The target is an OmpA-like domain-containing protein from Chryseobacterium ginsenosidimutans.

Target sequence: MNVGEASQIASLAKGIDKKDPTLLDKEKWFTIENLYFETDSEKLKPGSEAQLDNIAKLLTAYPTLKLKLGGYTDNTGNEESNKTLSNLRAQSAKLYLMNLGIAADRIEAEGYGSQFPVCAENDTDECKAQNRRIAVRVLSW

Starting minibinder: SEEAKKIVKQFIANIKERKKLLKSPGISPEFKKYILKNLFKALREFRKMLKDPENRKIAEEVLKEQ

Folding the sequences together gives this model.
């Protein structure tokens, strides 16, 4: 949790409440903060699901909302494997939401491998950690 | 009722999505076990839902279309 600032999911929720039309921009993504996976795995680490719980609450509060989950890796390893792992991680997050009762057709999930880094200097552990993420965008409401 | 149709369709769609995920390329054995556990739980809940004759009729209609 960021001290003194709302999370990116909180910003997404505020935008949906205001019906901010810029949220439909295909390049407007929100990182799901503090969501962690086991090493080289699509398995969510226990206790790291808080922001997914918030996303589920958002989907429940806005019954017509549809979201897309994007999975991303750092730039290490084979790109074909990175795309496969990132896709499985996005699907794992989607499955978590489905287990909370969210209809499958309200969530798209796709892996992008090491494409679209948020930290361009992908040579430090800190930068790599930022790029290993799941992000969400609004498809429709 | 239309509400019942929506709920039954969503259950069926979610079960189908779980089955599709089991066939994902690269899926780990541990993740398969996790999906199977959740799928069996979802199927148990679906059977409870089908004790209501209206829900059973709707489910038969939805599955027949597929």
């Amino acid at each position: 949790m960021n001290v003194g600032e709302a999370s990116q999911i909180a910003s997404l929720a505020k935008g949906i409440d205001k019906k901010d039309p810029t949220l439909l921009d295909k390049e407007k993504w929100f990182t799901i903060e503090n969501l962690y996976f086991e090493t080289d795995s699509e398995k969510l680490k226990p206790g790291s699901e808080a922001q997914l719980d918030n996303i589920a609450k958002l989907l429940t509060a806005y019954p017509t909302l549809k979201l897309k989950l994007g999975g991303y890796t750092d730039n290490t390893g084979n790109e074909e494997s990175n795309k496969t792992l990132s896709n499985l991680r996005a699907q794992s997050a989607k499955l978590y939401l489905m287990n909370l009762g969210i209809a499958a057709d309200r969530i798209e999930a796709e892996g992008y491998g090491s494409q679209f880094p948020v930290c361009a200097e992908n040579d430090t552990d800190e930068c790599k950690a930022q790029n290993r993420r799941i992000a969400v965008r609004v498809l429709s409401w | 009722s239309e509400e019942a149709k929506k709920i039954v369709k969503q259950f069926i769609a979610n079960i189908k999505e779980r089955k599709k995920l089991l066939k994902s390329p690269g899926i780990s054995p541990e993740f398969k076990k996790y999906i199977l556990k959740n799928l069996f739980k979802a199927l148990r809940e679906f059977r409870k839902m089908l004790k209501d004759p209206e829900n059973r009729k709707i489910a038969e209609e939805v599955l027949k279309e597929q």

All structures and effects described here are computed predictions, and no binding has been measured.

What happens when the starting binder takes the swaps R18S, L21Q and S28A together?

The variant is predicted to be strongly deleterious, so the start remains the running best. Originally, Arg18 and Leu21 on the binder's first helix lie against the target's Leu95, Arg18 hydrogen-bonds to target Asn99, and Ser28 in the binder's loop bonds to target Glu42. The variant cannot be placed reliably on the target, and no single swap can be blamed.

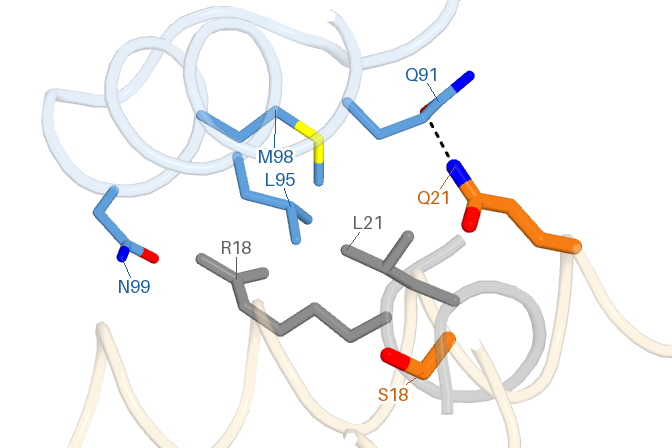
R18S and L21Q are shown with old side chains in gray, new ones in orange, and target Gln91, Leu95, Met98 and Asn99 in blue. Each close-up shows one of several predicted models, with close polar atoms joined by dashes; the text goes by what most predictions agree on, which may be fewer bonds.

How does Q10M, on the first helix, fare?

It is predicted to be beneficial and is carried forward. Both glutamine and methionine rest against the target's Ala103. A nonpolar side chain is probably a better partner than a polar amide for alanine's methyl group.

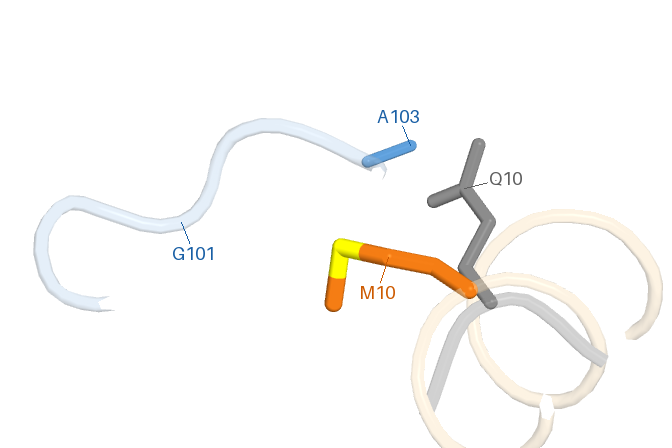
Q10M is shown beside target Gly101 and Ala103.

What does A42F do on the second helix?

This swap is predicted to be deleterious and is dropped. Neither the alanine nor the much larger phenylalanine keeps a lasting contact with the target here, so the contacts do not explain the loss.

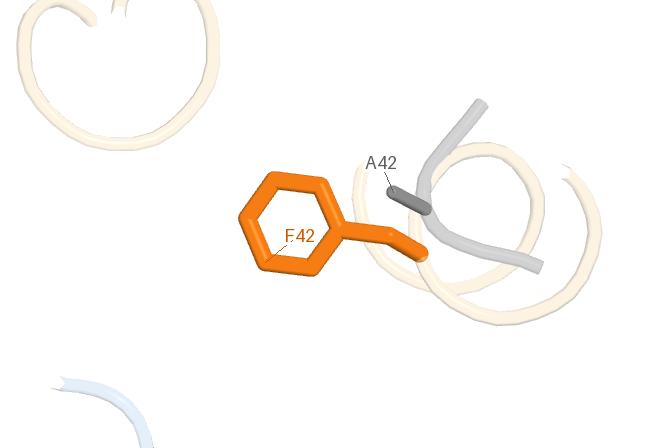
A42F is shown with no target residue near enough to draw.

What follows from S28M, F31Y and Y34F, in the loop and second helix?

Together they are predicted to be strongly deleterious, leaving no dependable binding pose. In the running best, Phe31 sits against target Glu42, Ser92 and Leu95, while Tyr34 touches Leu95 and hydrogen-bonds to target Asn99. The variant removes the bonding hydroxyls of Ser28 and Tyr34 and adds one to the ring at 31. Any of these changes could be responsible.

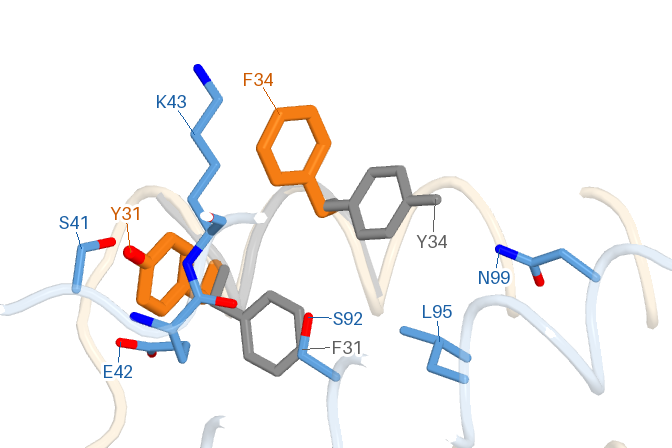
F31Y and Y34F are laid onto the earlier pose, with target Ser41, Glu42, Lys43, Ser92, Leu95 and Asn99.

How do L21M, I27M and Y34W compare with the running best?

The combination is predicted to be strongly deleterious. The binder shifts on the target, and Met21 keeps the contact with target Leu95 while trading Gln91 for Lys94. Loop position 27 still only grazes target Glu42 and Leu88. Trp34 meets Leu95 but lacks the tyrosine's bond to target Asn99. The three side chains may fit poorly together, but their separate effects are unresolved.

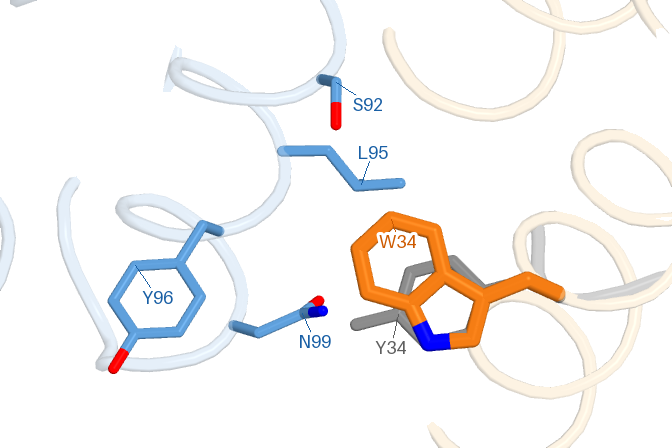
Y34W is shown with target Ser92, Leu95, Tyr96 and Asn99.

What is the effect of shortening a second-helix side chain with N38S?

The swap is predicted to be beneficial, and Ser38 joins Met10 in the running best. Both asparagine and serine hydrogen-bond to the target's Asn99, so the contacts alone do not account for the gain. The smaller serine may make that bond with less crowding.

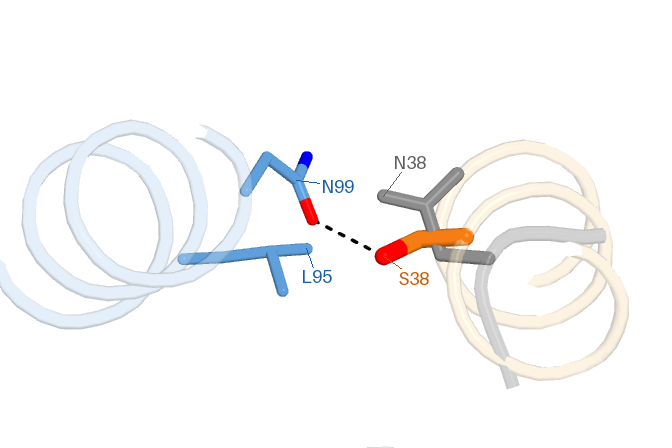
N38S is shown near target Leu95 and Asn99.

What if S28K, F31R and Y34V arrive together?

This variant is predicted to be strongly deleterious, and its position on the target becomes uncertain. The binder's aromatic rings at 31 and 34, which covered target Leu95, give way to a charged arginine and a short valine. Losing that nonpolar cover is a plausible cause, though the loop swap beside target Glu42 cannot be separated from it.

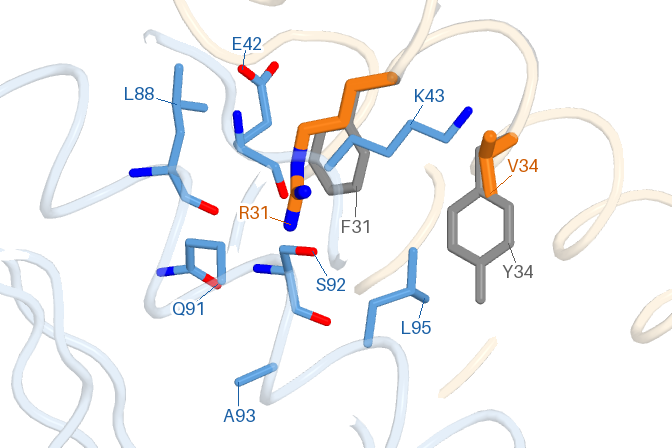
F31R and Y34V are laid onto the earlier pose, with target Glu42, Lys43, Leu88, Gln91, Ser92, Ala93 and Leu95.

How does the binder respond to L21S alone?

The change is predicted to be deleterious. Leu21 reaches from the first helix to the target's Gln91 and Leu95, whereas serine only brushes Gln91. The binder's Ser24 gains a hydrogen bond to Gln91, apparently without making up the difference. Serine seems too short to span the gap to the target's helix.

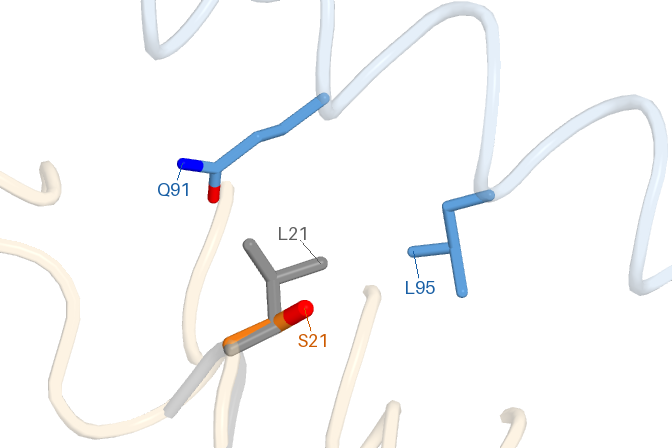
L21S is shown facing target Gln91 and Leu95.

What comes of pairing S28K with Y34N?

The pair is predicted to be strongly deleterious. The binder moves, and Lys28 bonds to the backbone of target Asp40 in place of serine's bonds to Glu42. Asn34 hardly reaches target Leu95 and makes no bond to Asn99, while the binder's Arg18 also slips off Leu95. The loss of the ring at 34 is a likely contributor, because it leaves that leucine less well covered.

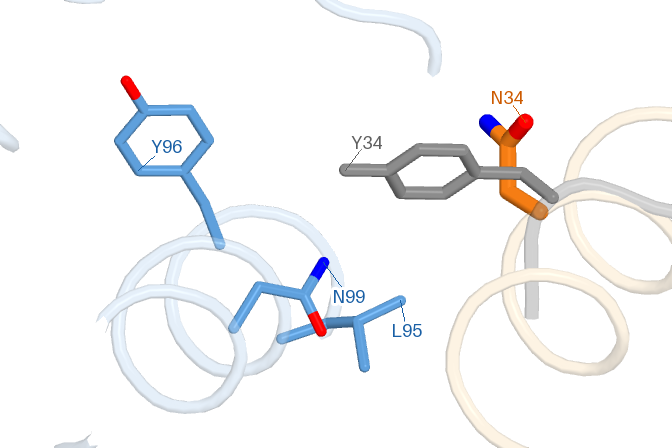
Y34N is shown with target Leu95, Tyr96 and Asn99.

And what if S28K is paired with R18I?

This variant is predicted to be neutral and is not kept. Ile18 retains arginine's packing against target Leu95 and Met98 but lacks its bond to Asn99. Lys28 bonds to the backbone of target Asp40, lies against Glu42 and keeps its own backbone bond to that glutamate. Elsewhere, binder Ser38 gains contact with Leu95 and binder Asn14 loses packing against target Ala104. Since lysine is tolerated here, Y34N looks like the costlier swap in the previous variant.

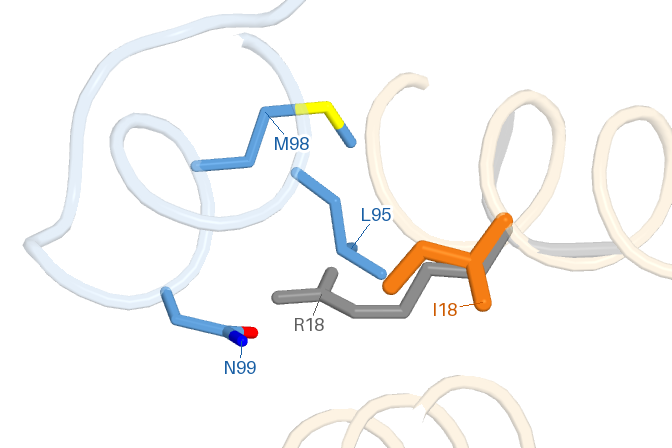
R18I is shown with target Leu95, Met98 and Asn99.

What do K6A and L21M, both on the first helix, do?

Their effect is predicted to be neutral, and the running best stands. Position 6 has no persistent target contact with either side chain. Met21 keeps leucine's contacts with target Gln91 and Leu95 and extends to Lys94, while binder Ser24 bonds to Gln91. Additional contacts do not necessarily make a better design.

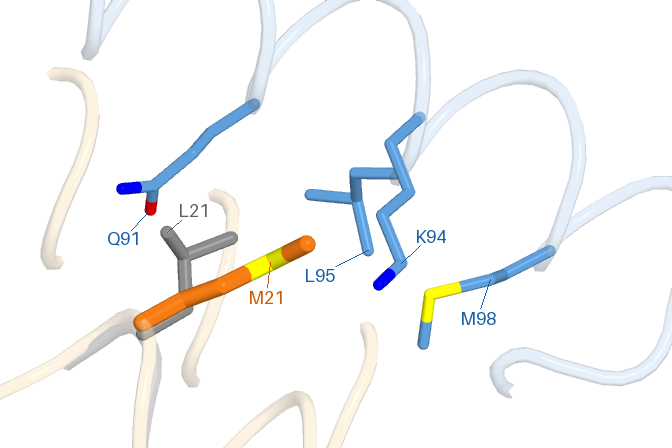
L21M is shown with target Gln91, Lys94, Leu95 and Met98.

How does Y34W fare alongside K20R?

The pair is predicted to be beneficial, and both swaps are carried forward. Trp34 gives up the bond to target Asn99 but spreads its larger ring across Ser92, Leu95 and Tyr96. Nearby, binder Phe31 gains contact with target Leu88, and binder Ile35 with Leu95. On the first helix, where Lys20 made no lasting contact, Arg20 bonds to target Gln91, although it approaches the like charge of target Lys94.

Broader packing and the new bond could each contribute. The earlier variant containing Y34W went the other way, which suggests that the accompanying swaps matter.

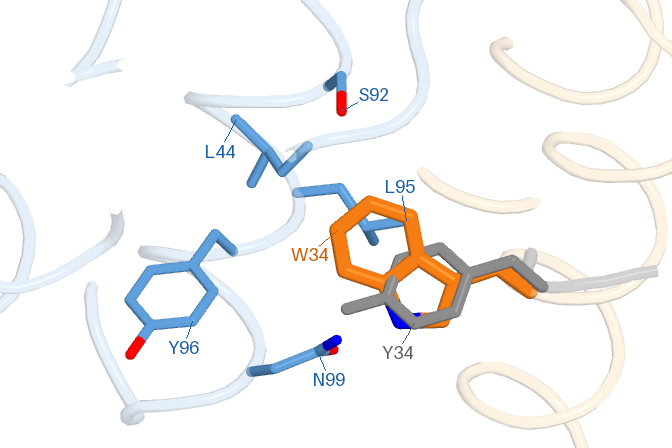
Y34W is shown among target Leu44, Ser92, Leu95, Tyr96 and Asn99.

What results from K5R, F11L and L21M on the first helix?

These swaps are predicted to be neutral and are set aside. Positions 5 and 11 do not engage the target consistently before or after. Met21 again adds target Lys94 to its contacts with Gln91 and Leu95, again with no evident advantage over leucine.

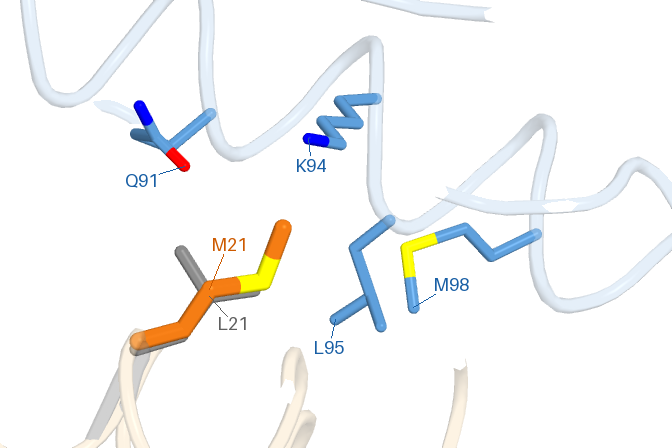
L21M is shown beside target Gln91, Lys94, Leu95 and Met98.

What about E17K, S24V and I35L, spread over both helices and the loop?

The set is predicted to be strongly deleterious, and no trustworthy pose emerges. In the running best, Glu17 forms a salt bridge with target Lys94 and lies against Met98 and Ala104. Lysine would turn that attraction into repulsion, which makes it the leading suspect. It is not isolated, however, from the swaps at Ser24, near target Leu88, and Ile35, against target Leu95.

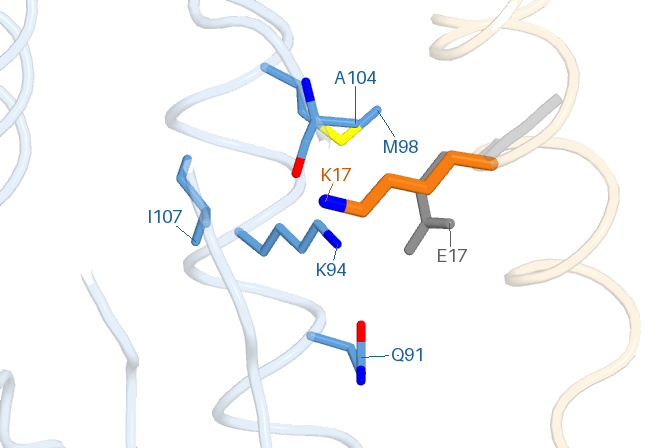
E17K is laid onto the earlier pose, with target Gln91, Lys94, Met98, Ala104 and Ile107.

What happens when R18T, L21M and A42F are combined?

The variant is predicted to be beneficial and becomes the running best. Thr18 only skims target Leu95 and Met98 and loses arginine's bond to Asn99. From the second helix, Phe42 now settles against Met98 and Asn99, and binder Lys41 bonds to the side chain and backbone of Asn99. Met21 adds contact with target Lys94. Binder Ser24 gains a bond to target Gln91 as Arg20 loses its own, and binder Asn14 gives up packing against target Ala103 and Ala104.

A42F alone was predicted to be deleterious. Perhaps shortening residue 18 opens room for the ring, but other positions have also changed since then, and no variant tests that pairing by itself.

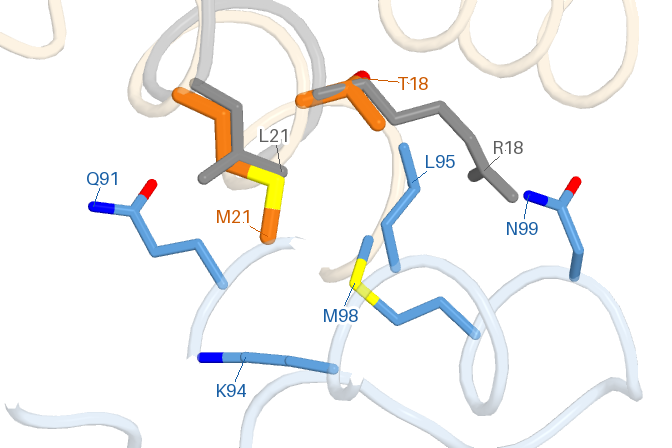
L21M and R18T are shown with target Gln91, Lys94, Leu95, Met98 and Asn99.

How do I27W, E30Q and I35Y, in the loop and second helix, affect the design?

They are predicted to be strongly deleterious. Trp27 gains packing against target Leu88 and Gln91, Tyr35 bonds to the Gln91 backbone while staying on target Leu95, and binder Met10 picks up target Gly101. However, Gln30 loses glutamate's salt bridge with target Lys43, binder Met21 leaves target Lys94 and Leu95, and binder Ser24 loses its bond to Gln91. The missing charge pair, crowding by the new rings, or both may outweigh the gains.

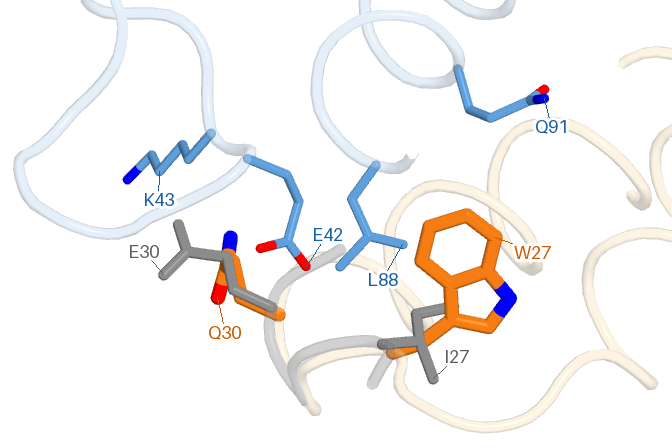
I27W and E30Q are shown with target Glu42, Lys43, Leu88 and Gln91.

What does the polar swap M21Q do?

It is predicted to be neutral, so methionine stays. Gln21 replaces packing against target Gln91, Lys94 and Leu95 with a hydrogen bond to the Gln91 backbone, and the salt bridge from binder Glu30 to target Lys43 is lost. Compared with serine earlier, glutamine suggests that reach matters more at this position than nonpolar character.

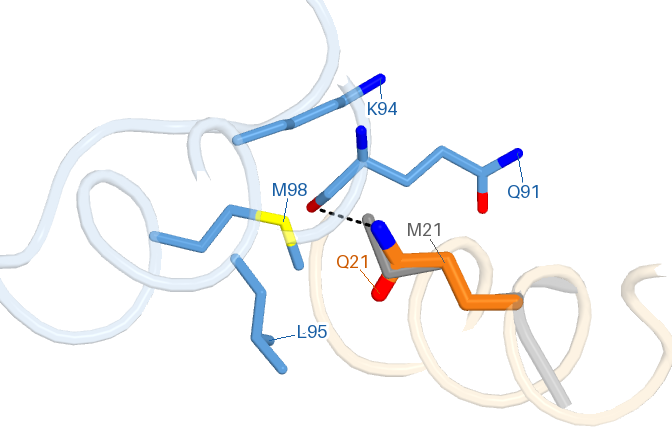
M21Q is shown with target Gln91, Lys94, Leu95 and Met98.

How does M10L compare with the running best?

Leucine is predicted to be neutral, and Met10 is retained. Both side chains rest on the target's Ala103, consistent with a site that accepts nonpolar residues of more than one shape.

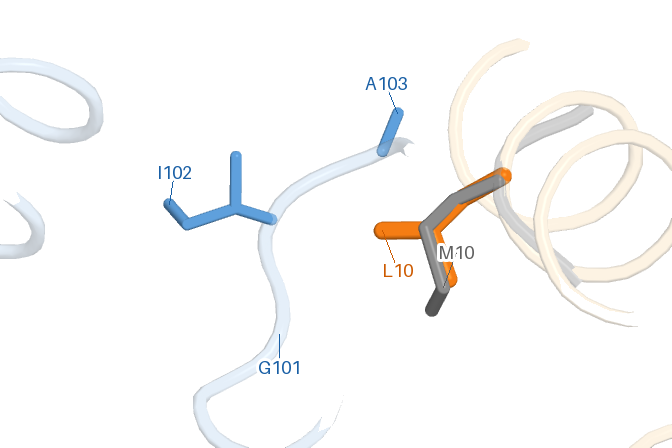
M10L is shown near target Gly101, Ile102 and Ala103.

The best design overall carries Q10M, R18T, K20R, L21M, Y34W, N38S and A42F. Together these swaps are predicted to be strongly beneficial relative to the start, and the interface is modelled with confidence.

Final sequence: SEEAKKIVKMFIANIKETKRMLKSPGISPEFKKWILKSLFKFLREFRKMLKDPENRKIAEEVLKEQ

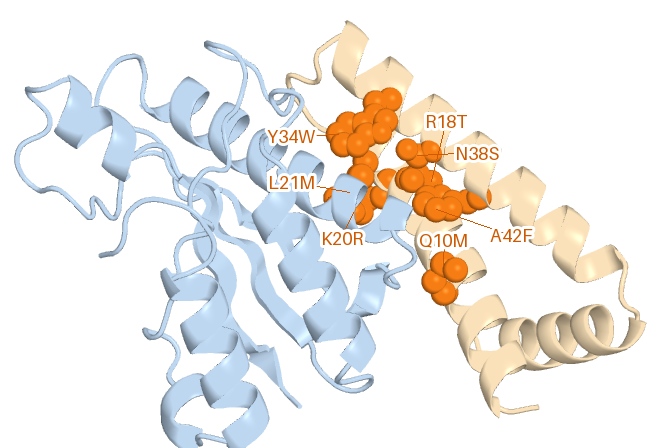
The final complex is shown with the target in pale blue, the binder in pale orange, and side chains that differ from the start as orange spheres.

The predictions favor a binder that covers the target's helix around Leu95 and Met98 with nonpolar side chains. Binder Phe31, Trp34 and Ile35 gather around Leu95, joined by a residue with enough reach at 21, where leucine, methionine and glutamine can each serve. Phe42 extends the cover to Met98 and Asn99 in a design that also has the short Thr18. At the edge, methionine or leucine at binder position 10 suits target Ala103.

Polar partners surround this patch in the favored design. Binder Glu17 and Glu30 pair with target Lys94 and Lys43, respectively, although the latter bridge can lapse without evident cost. Binder Asn14 bonds to the backbone of target Ile102 and Ala104, and the loop's Ser24 and Ser28 bond to target Gln91 and Glu42. Target Asn99 is met by binder Lys41 and by a serine at 38, which is preferred to asparagine.

The predictions argue against shrinking position 21 to serine or adding Phe42 alone to an early design. Less directly, because the swaps came in groups, they also disfavor removing the rings at 31 and 34, placing a positive charge at 17, and adding bulky rings at 27 and 35 while neutralizing Glu30.